The binder in this lesson covers a helical surface of an Hpt domain-containing protein from Pontibacter. Leucine and isoleucine side chains share that surface with polar and charged ones, many of them acidic. Every structure here is a computer prediction, and every effect on binding is judged from those models, not measured.

The target sequence is MHTDKEREEQDNTSAAQVQLKNVCDFAYIDRMSSGNKDFKKEIIKLYLQQVPEELLKLQTAIITGDKAGIKGIAHKLKSSVSLLGAESVATRLKALELLSASETVRTEDFLQIFKELEELNDRAIEEELLPLLYND

The starting binder, an 82-residue minibinder, is MEKEKKKKKKIVETYYVVLINDGKIIVTPYTFKFYYTKNLNIGLARVKVKIAIRKEFRKNYKDANWGFMPKAMLEKFLESLR

Here is the predicted structure of the unmutated complex.
């Protein structure tokens, strides 16, 4: 039992299914693919192959104070997340890109924005992207 | 056959948790192990494990600034500090 988390959820209200707003919006990909599900899956596979590694590089650039790296990586990632309609992630990437030009922004301020976007991206991967790859 | 060793591959990876507080950087190794099988290739298995670990860290360190850094990136970082 102690390896199981159901023990903690003696909630009184949350027994109902709680639905969070989706991070991704696939309307653009669905239009571009003209209903080709294999094309959509290929885009998702490329995203999962590349974006987590680029986010690690972005985090490293933030920690090391590499402002040129922050700008370049954030700019590149905006294109990738926009393909999936992940506006909340793209907005935070744009914020990182814009703040990279600031002389007064602290590393901690960059990391706070990065933490938010990483949590959104993790949720998208776990709840929206991986299921589309493994659900036939 | 009597004993069928499933083709499980054990993956052992060490990342470095980098904590940043008030301009100080603290680096602590964090090693995790996982297995992968079925349709989930090693790259996707690694992504899933990192997500699970990040969920745990967000719960336990929600007010701290932290991140993972692979060893190769940490080594480059330390060289730059000299």
């Amino acid at each position: 039992m102690h390896t199981d988390k159901e023990r903690e959820e003696q909630d009184n209200t949350s027994a109902a299914q709680v639905q969070l707003k989706n991070v991704c919006d696939f309307a653009y990909i669905d239009r571009m693919s003209s209903g080709n599900k294999d094309f959509k899956k290929e885009i998702i596979k490329l995203y999962l192959q590349q974006v987590p590694e680029e986010l690690l590089k972005l985090q490293t650039a933030i920690i090391t104070g590499d402002k040129a790296g922050i700008k370049g990586i954030a700019h590149k990632l905006k294109s990738s997340v926009s393909l999936l309609g992940a506006e909340s992630v793209a907005t935070r990437l744009k914020a990182l890109e814009l703040l990279s030009a600031s002389e007064t922004v602290r590393t901690e301020d960059f990391l706070q924005i990065f933490k938010e976007l990483e949590e959104l991206n993790d949720r998208a991967i776990e709840e929206e992207l991986l299921p589309l790859l493994y659900n036939d | 056959m009597e004993k069928e060793k499933k083709k499980k591959k054990k993956i052992v990876e060490t990342y470095y948790v980098v904590l940043i507080n008030d301009g100080k950087i603290i680096v602590t190794p964090y090693t995790f192990k996982f297995y992968y099988t079925k349709n989930l290739n090693i790259g996707l298995a690694r992504v899933k494990v990192k997500i699970a670990i990040r969920k745990e860290f967000r719960k336990n360190y929600k007010d701290a600034n932290w991140g993972f850094m692979p060893k190769a990136m940490l080594e480059k970082f330390l060289e730059s500090l000299r």

It meets the target mainly through its first helix, third strand and second helix. Substitutions always refer to the binder. Each mutant is compared with the parent sequence, meaning the best design so far, and replaces it only by outperforming it.

Problem: Does the V47F/K62Q mutant bind better or worse than the parent sequence?

Solution: Far worse, by prediction. Val47, in the first helix, rests against the target's Pro52 and Ile125, while Lys62, in a loop, makes a backbone hydrogen bond with the target's Lys115. The mutant yields no reliable model of the complex. Phenylalanine may be too bulky here, but either substitution could be responsible.

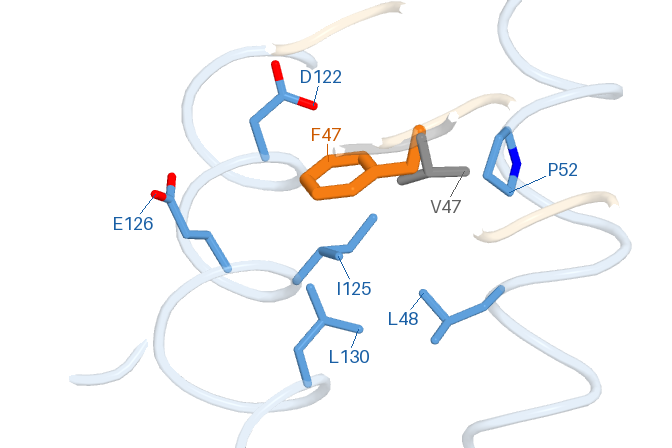
V47F near the target's Pro52 and Ile125, with the old side chain gray, the new one orange and target residues blue. These views use one predicted model apiece and draw its polar contacts as dashes; the text goes by what most predictions agree on, which may be fewer bonds.

Problem: Is N65F tolerated without loss of affinity?

Solution: No, predicted affinity falls. On the third strand, Asn65 touches the target's Glu108 and Leu111, whereas phenylalanine keeps only Leu111. The binder's Met69 also leaves the target's Thr60 and Ile63. A new salt bridge from Arg58 to the target's Glu119 apparently cannot compensate.

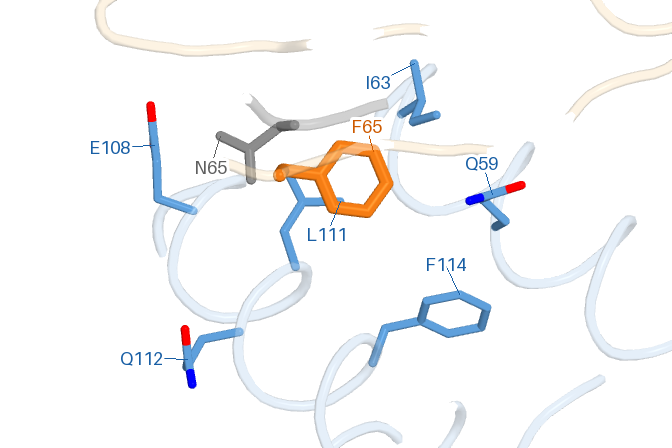
N65F among the target's Glu108, Leu111 and Gln112.

Problem: Does the F68R/M73H mutant represent an improvement in binding?

Solution: No, it is a large predicted regression, with no dependable binding position. In the parent sequence, Phe68 makes a backbone hydrogen bond with the target's Gln59, and Met73, in the second helix, lies against the target's Leu56, Lys57 and Thr60. Both substitutions replace hydrophobic side chains with polar ones, and their effects cannot be separated.

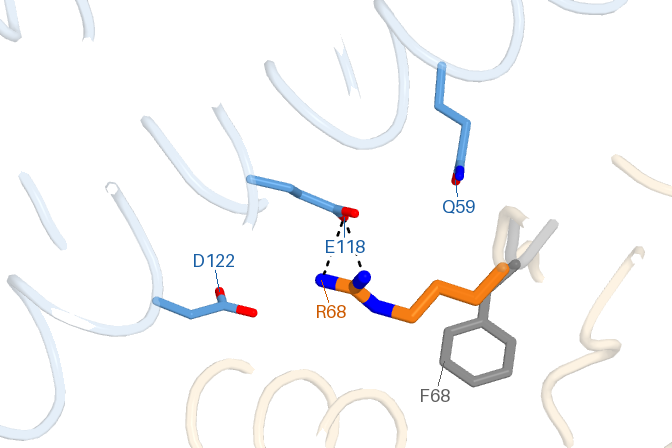
F68R with the target's Gln59, Glu118 and Asp122.

Problem: Is there any binding benefit from N65F together with G67A?

Solution: Yes, a predicted benefit, and both substitutions are carried forward. Phe65 now lies across the target's Leu111, Gln112 and Lys115, and Ala67 rests on the target's Gln59, which glycine only grazed. Since N65F alone was harmful, alanine makes the difference in this pairing. Its methyl group may fill a gap or steady the strand so that the ring settles.

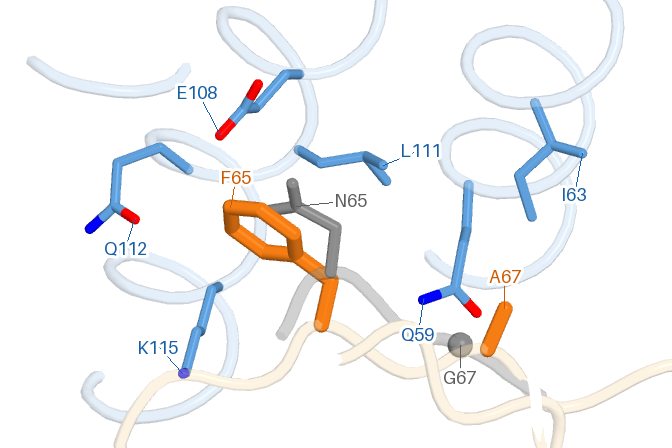
N65F and G67A beside the target's Gln59, Leu111, Gln112 and Lys115.

Problem: In which direction do F65V and A67V together shift affinity?

Solution: Downward, in the prediction. Val65 makes no lasting contact where the ring covered the target's Leu111, Gln112 and Lys115. Val67 touches Leu111 instead of Gln59, and the binder's Trp66 loses its hold on the target's Gln59 and Lys115. The pair seems to unsettle the strand's fit.

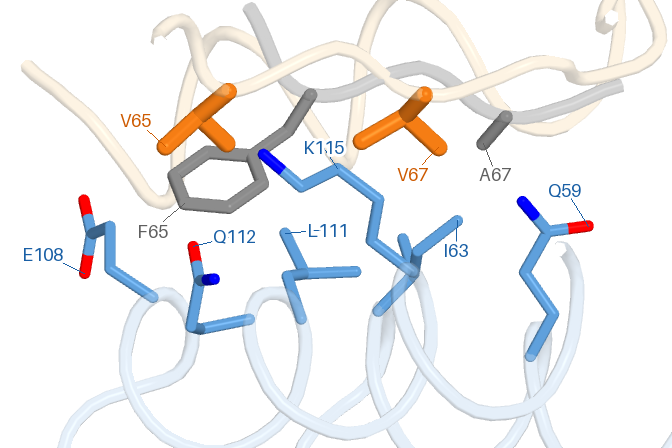
F65V and A67V near the target's Gln59, Leu111 and Lys115.

Problem: Would the R58Q/A67L mutant bind better or worse than the parent sequence?

Solution: Much worse, as modelled, and no trustworthy complex emerges. Arg58, in the first helix, lies against the target's Glu119 and forms a salt bridge with its Asp122, which neutral glutamine cannot do. Leucine may also crowd the spot where Ala67 meets the target's Gln59. Either could explain the result.

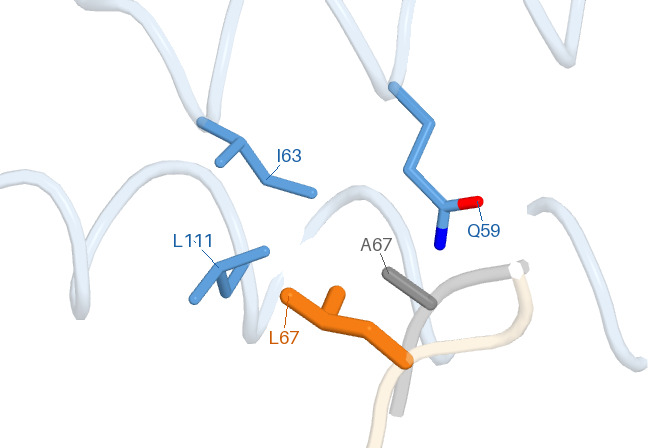
A67L laid onto the earlier design's pose, beside the target's Gln59, Ile63 and Leu111.

Problem: Can the binder take V47W and I51K without losing affinity?

Solution: No, the predicted loss is large. Trp47 keeps the target's Pro52 and Ile125, reaches its Glu126 and hydrogen-bonds to its Asp122. Lys51 trades isoleucine's packing against Asp122 and Ile125 for a salt bridge to Glu126. But the binder shifts, and its Lys48, Lys55 and Arg58 lose the target's Leu130, Glu126 and Glu119, respectively. The new contacts seem to cost the first helix its original seating.

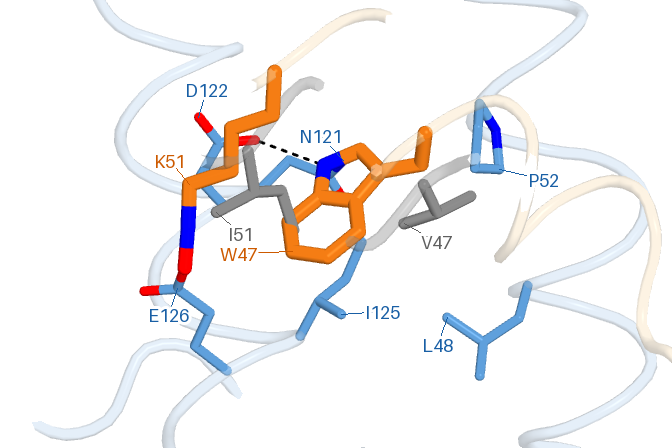
V47W and I51K facing the target's Pro52, Asp122, Ile125 and Glu126.

Problem: Is the N39R/V47I mutant an improvement?

Solution: Yes, predicted binding improves, and both substitutions join the parent sequence. Loop residue Asn39 had no stable partner, while Arg39 makes a backbone hydrogen bond with the target's Tyr134. Ile47 keeps the target's Pro52 and Ile125 and adds its Leu48, so one extra carbon plausibly fills this hydrophobic patch. Neither substitution can claim the gain alone.

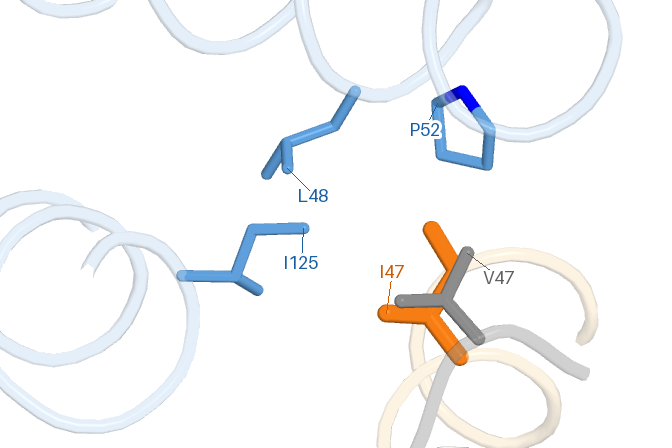
V47I against the target's Leu48, Pro52 and Ile125.

Problem: Does binding gain anything from F65W with A67Y?

Solution: No, the pair is a predicted liability. Trp65 keeps the target's Gln112 and Lys115 but gives up its Glu108 and Leu111, and Tyr67 meets Leu111 instead of Gln59. Farther away, the binder's Arg39 and Leu44 lose the target's Tyr134. The larger rings may disturb the fit well beyond their own strand.

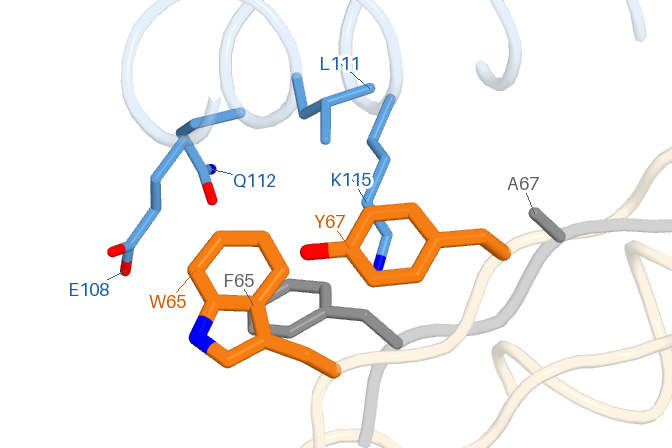
F65W and A67Y by the target's Glu108, Leu111, Gln112 and Lys115, with the old binder laid onto the new pose.

Problem: Which way does affinity move with R54Y and K62D?

Solution: Sharply downward, by prediction, leaving no credible binding arrangement. Arg54, in the first helix, forms salt bridges with the target's Glu118 and Asp122, which tyrosine cannot replace. K62D puts a negative charge in the loop that bonds to the target's Lys115. Both make the binder less positive near an acidic surface, a likely cause, though neither is tested alone.

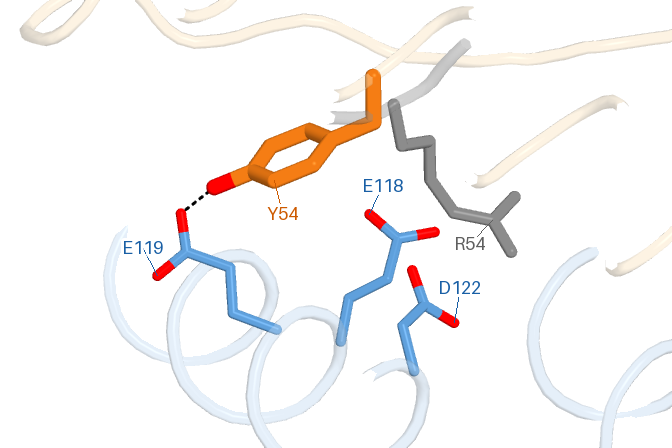
R54Y facing the target's Glu118, Glu119 and Asp122.

Problem: Does R58N/W66Y bind better or worse than the parent sequence?

Solution: Worse, according to the model. Asn58 hydrogen-bonds to the target's Glu119 but lacks arginine's salt bridge to its Asp122. Tyr66 retains tryptophan's backbone bond with the target's Gln59 but no longer leans on its Lys115. Lost charge, lost packing or both may account for the drop.

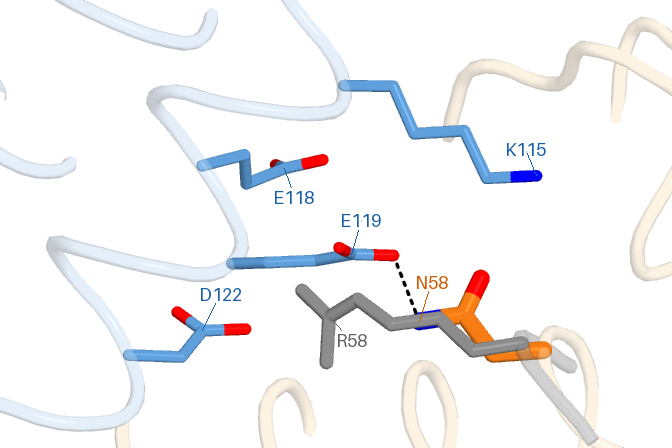
R58N near the target's Glu119 and Asp122.

Problem: Is affinity preserved with M73N?

Solution: Yes, and predicted affinity even rises greatly, so Asn73 is carried forward. Like methionine, asparagine touches the target's Leu56, and its amide adds a hydrogen bond to the target's Thr60. The binder's Lys76 now reaches Thr60 too, although Ala64 and Trp66 let go of the target's Lys115. A short polar side chain probably lets the second helix settle against the threonine.

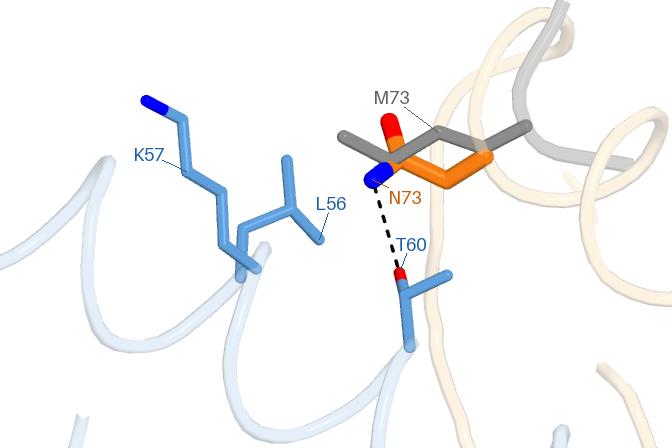
M73N beside the target's Leu56, Lys57 and Thr60.

Problem: Does W66I improve binding?

Solution: No, it is a major predicted setback. Trp66 now only brushes the target's Gln59 and Glu118, and Ile66 gains a backbone bond with Gln59. Yet the binder moves: Arg58 exchanges the target's Asp122 for Glu118 and Glu119, while Arg39 and Leu40 lose the target's Tyr134. Tryptophan's own contacts do not explain this, so it may support the binder's shape.

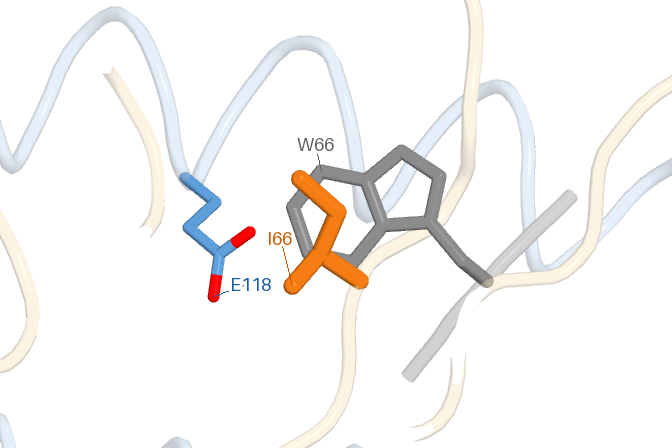
W66I near the target's Glu118.

Problem: Is there a benefit from P70N?

Solution: None, and the predicted penalty is heavy. Pro70, in the loop before the second helix, rests on the target's Leu56, whereas asparagine finds no steady partner. The binder shifts, pulling Leu44 from the target's Leu48 and Ile47 from its Pro52. Proline's rigid ring probably both supplies a nonpolar contact and shapes the loop.

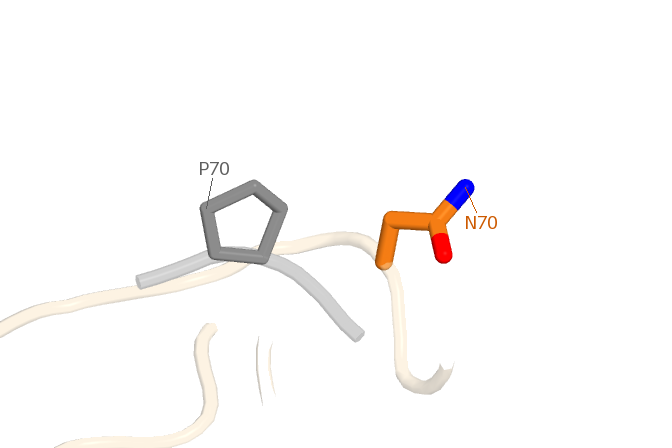
P70N, with the old binder laid onto the new pose and no target residue close enough to draw.

Problem: In which direction do K48E and A64N push affinity?

Solution: Predicted affinity goes down. In the first helix, Glu48 keeps lysine's contact with the target's Leu130 and hydrogen-bonds to its Tyr134. Loop residue Asn64 makes a backbone bond with the target's Lys115, which alanine scarcely reached. However, Arg39 and Leu40 lose Tyr134, and Lys62 loses Lys115. The new bonds seem to displace existing contacts instead of adding to them.

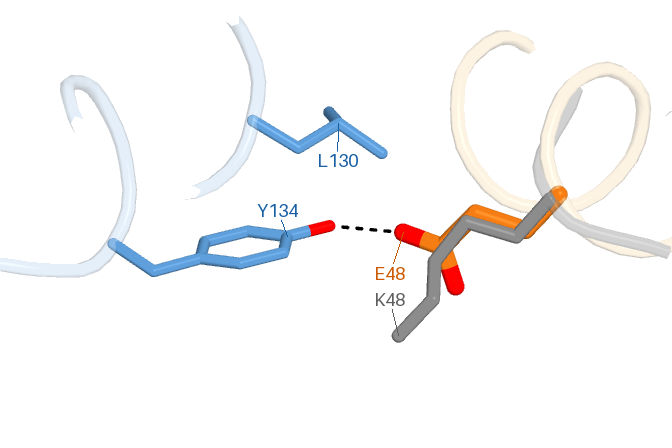
K48E beside the target's Leu130 and Tyr134.

Problem: Would the A52E mutant bind better or worse than the parent sequence?

Solution: Far worse, in the prediction. Ala52, in the first helix, has no regular contact, but glutamate brings a negative charge close to the target's Glu126. The second helix loosens too, as Asn73, Lys76 and Phe77 lose the target's Leu56, Thr60 and Thr64, respectively. Repulsion is the likely trigger, so even a position without contacts can matter.

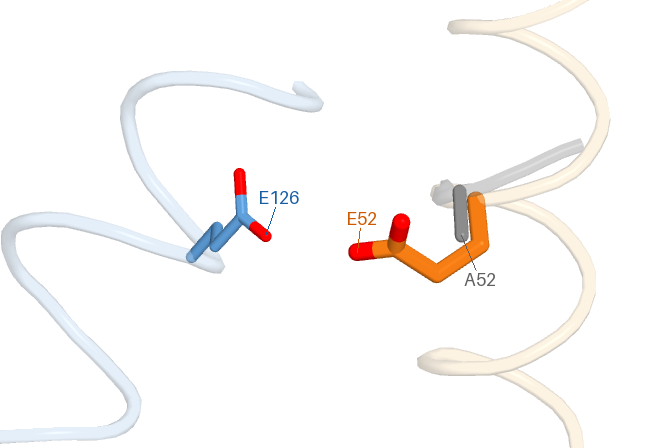
A52E near the target's Glu126.

Problem: Are M69L and P70N tolerated together?

Solution: No, predicted affinity is lost. Met69, on the third strand, touches the target's Ile63, and Pro70 its Leu56, but neither replacement keeps a contact. Asn73 and Lys76 also slip from the target's Leu56 and Thr60. P70N alone was even more damaging, so M69L cannot be blamed, and the contacts do not explain the milder drop.

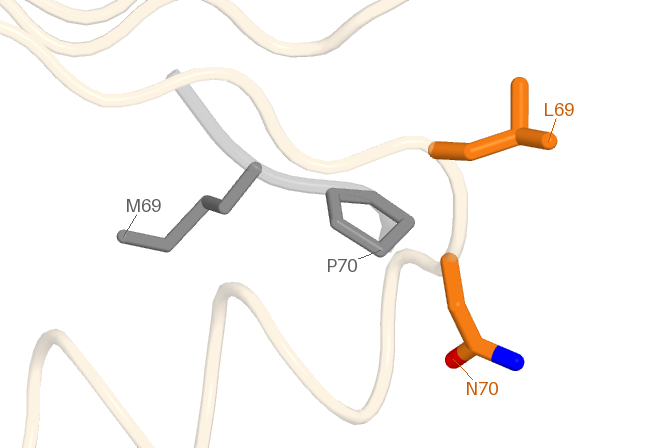
M69L and P70N, with the old binder laid onto the new pose and no target residue near enough to show.

Problem: Does the L40M/A52E mutant represent an improvement?

Solution: No, the modelled regression is large. Loop residue Met40 touches the target's Tyr134 as leucine did, while Glu52 again approaches the target's Glu126. Arg39 loses its bond to Tyr134, and Asn73 and Lys76 lose their packing. The resemblance to A52E alone points to the charge clash, which methionine does not rescue.

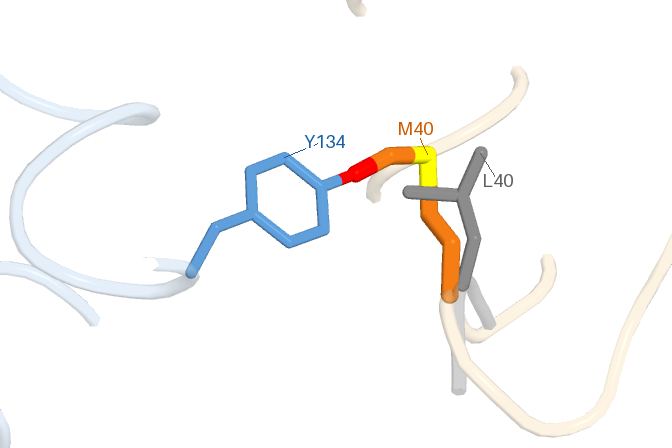
L40M against the target's Tyr134.

Problem: Is any binding gained from G43V with F68I?

Solution: No, the model counts them a liability. Val43, in the first helix, reaches the target's Gln49 where glycine had no partner. Ile68 makes a backbone bond with the target's Gln59, which phenylalanine only skimmed. Meanwhile Arg39 and Leu40 lose the target's Tyr134, and Phe65 loses its Glu108. These losses apparently outweigh the gains, though the responsible substitution is unknown.

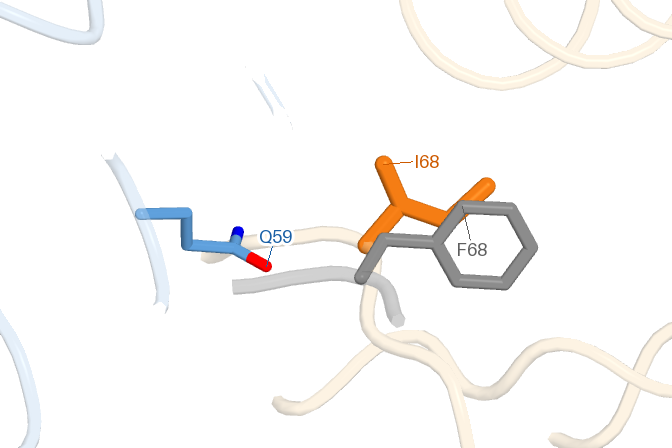
F68I beside the target's Gln59.

The best design overall carries N39R, V47I, N65F, G67A and M73N. It is predicted to bind far better than the starting binder, with a confidently modelled interface.

Its sequence is MEKEKKKKKKIVETYYVVLINDGKIIVTPYTFKFYYTKRLNIGLARIKVKIAIRKEFRKNYKDAFWAFMPKANLEKFLESLR

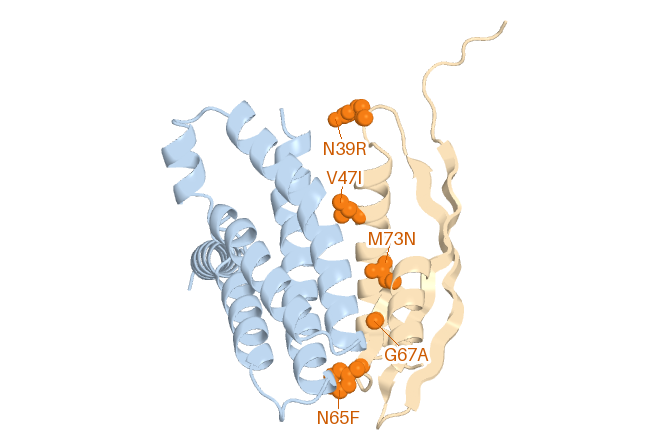
The whole final complex, with the target pale blue, the binder pale orange and side chains that differ from the start as orange spheres.

What, then, does this target want from a binder? Along the first helix, the predictions favor medium-sized aliphatic side chains, Leu44, Ile47 and Ile51, over the target's Leu48, Pro52 and Ile125. Beside them belong positive charges, with Arg54, Lys55 and Arg58 answering the target's Glu118, Asp122 and Glu126. Arg39 and Leu40 hold the target's Tyr134, a contact that many weaker mutants lose.

On the third strand, the models favor Phe65 over the target's Leu111 when paired with a small Ala67 at its Gln59, and they favor keeping Trp66. Beyond it, they favor rigid Pro70 against the target's Leu56 and the short amide of Asn73 at its Thr60, with Met69 and Phe77 covering its Ile63 and Thr64.

The predictions argue most clearly against an acidic residue at binder position 52, isoleucine at 66 and asparagine at 70, each of which is harmful alone. More tentatively, because these come only in pairs, they discourage aromatic rings at 47, anything larger than alanine at 67 and removing the arginines at 54 and 58. Throughout, they favor a new contact only when the rest of the interface stays largely in place.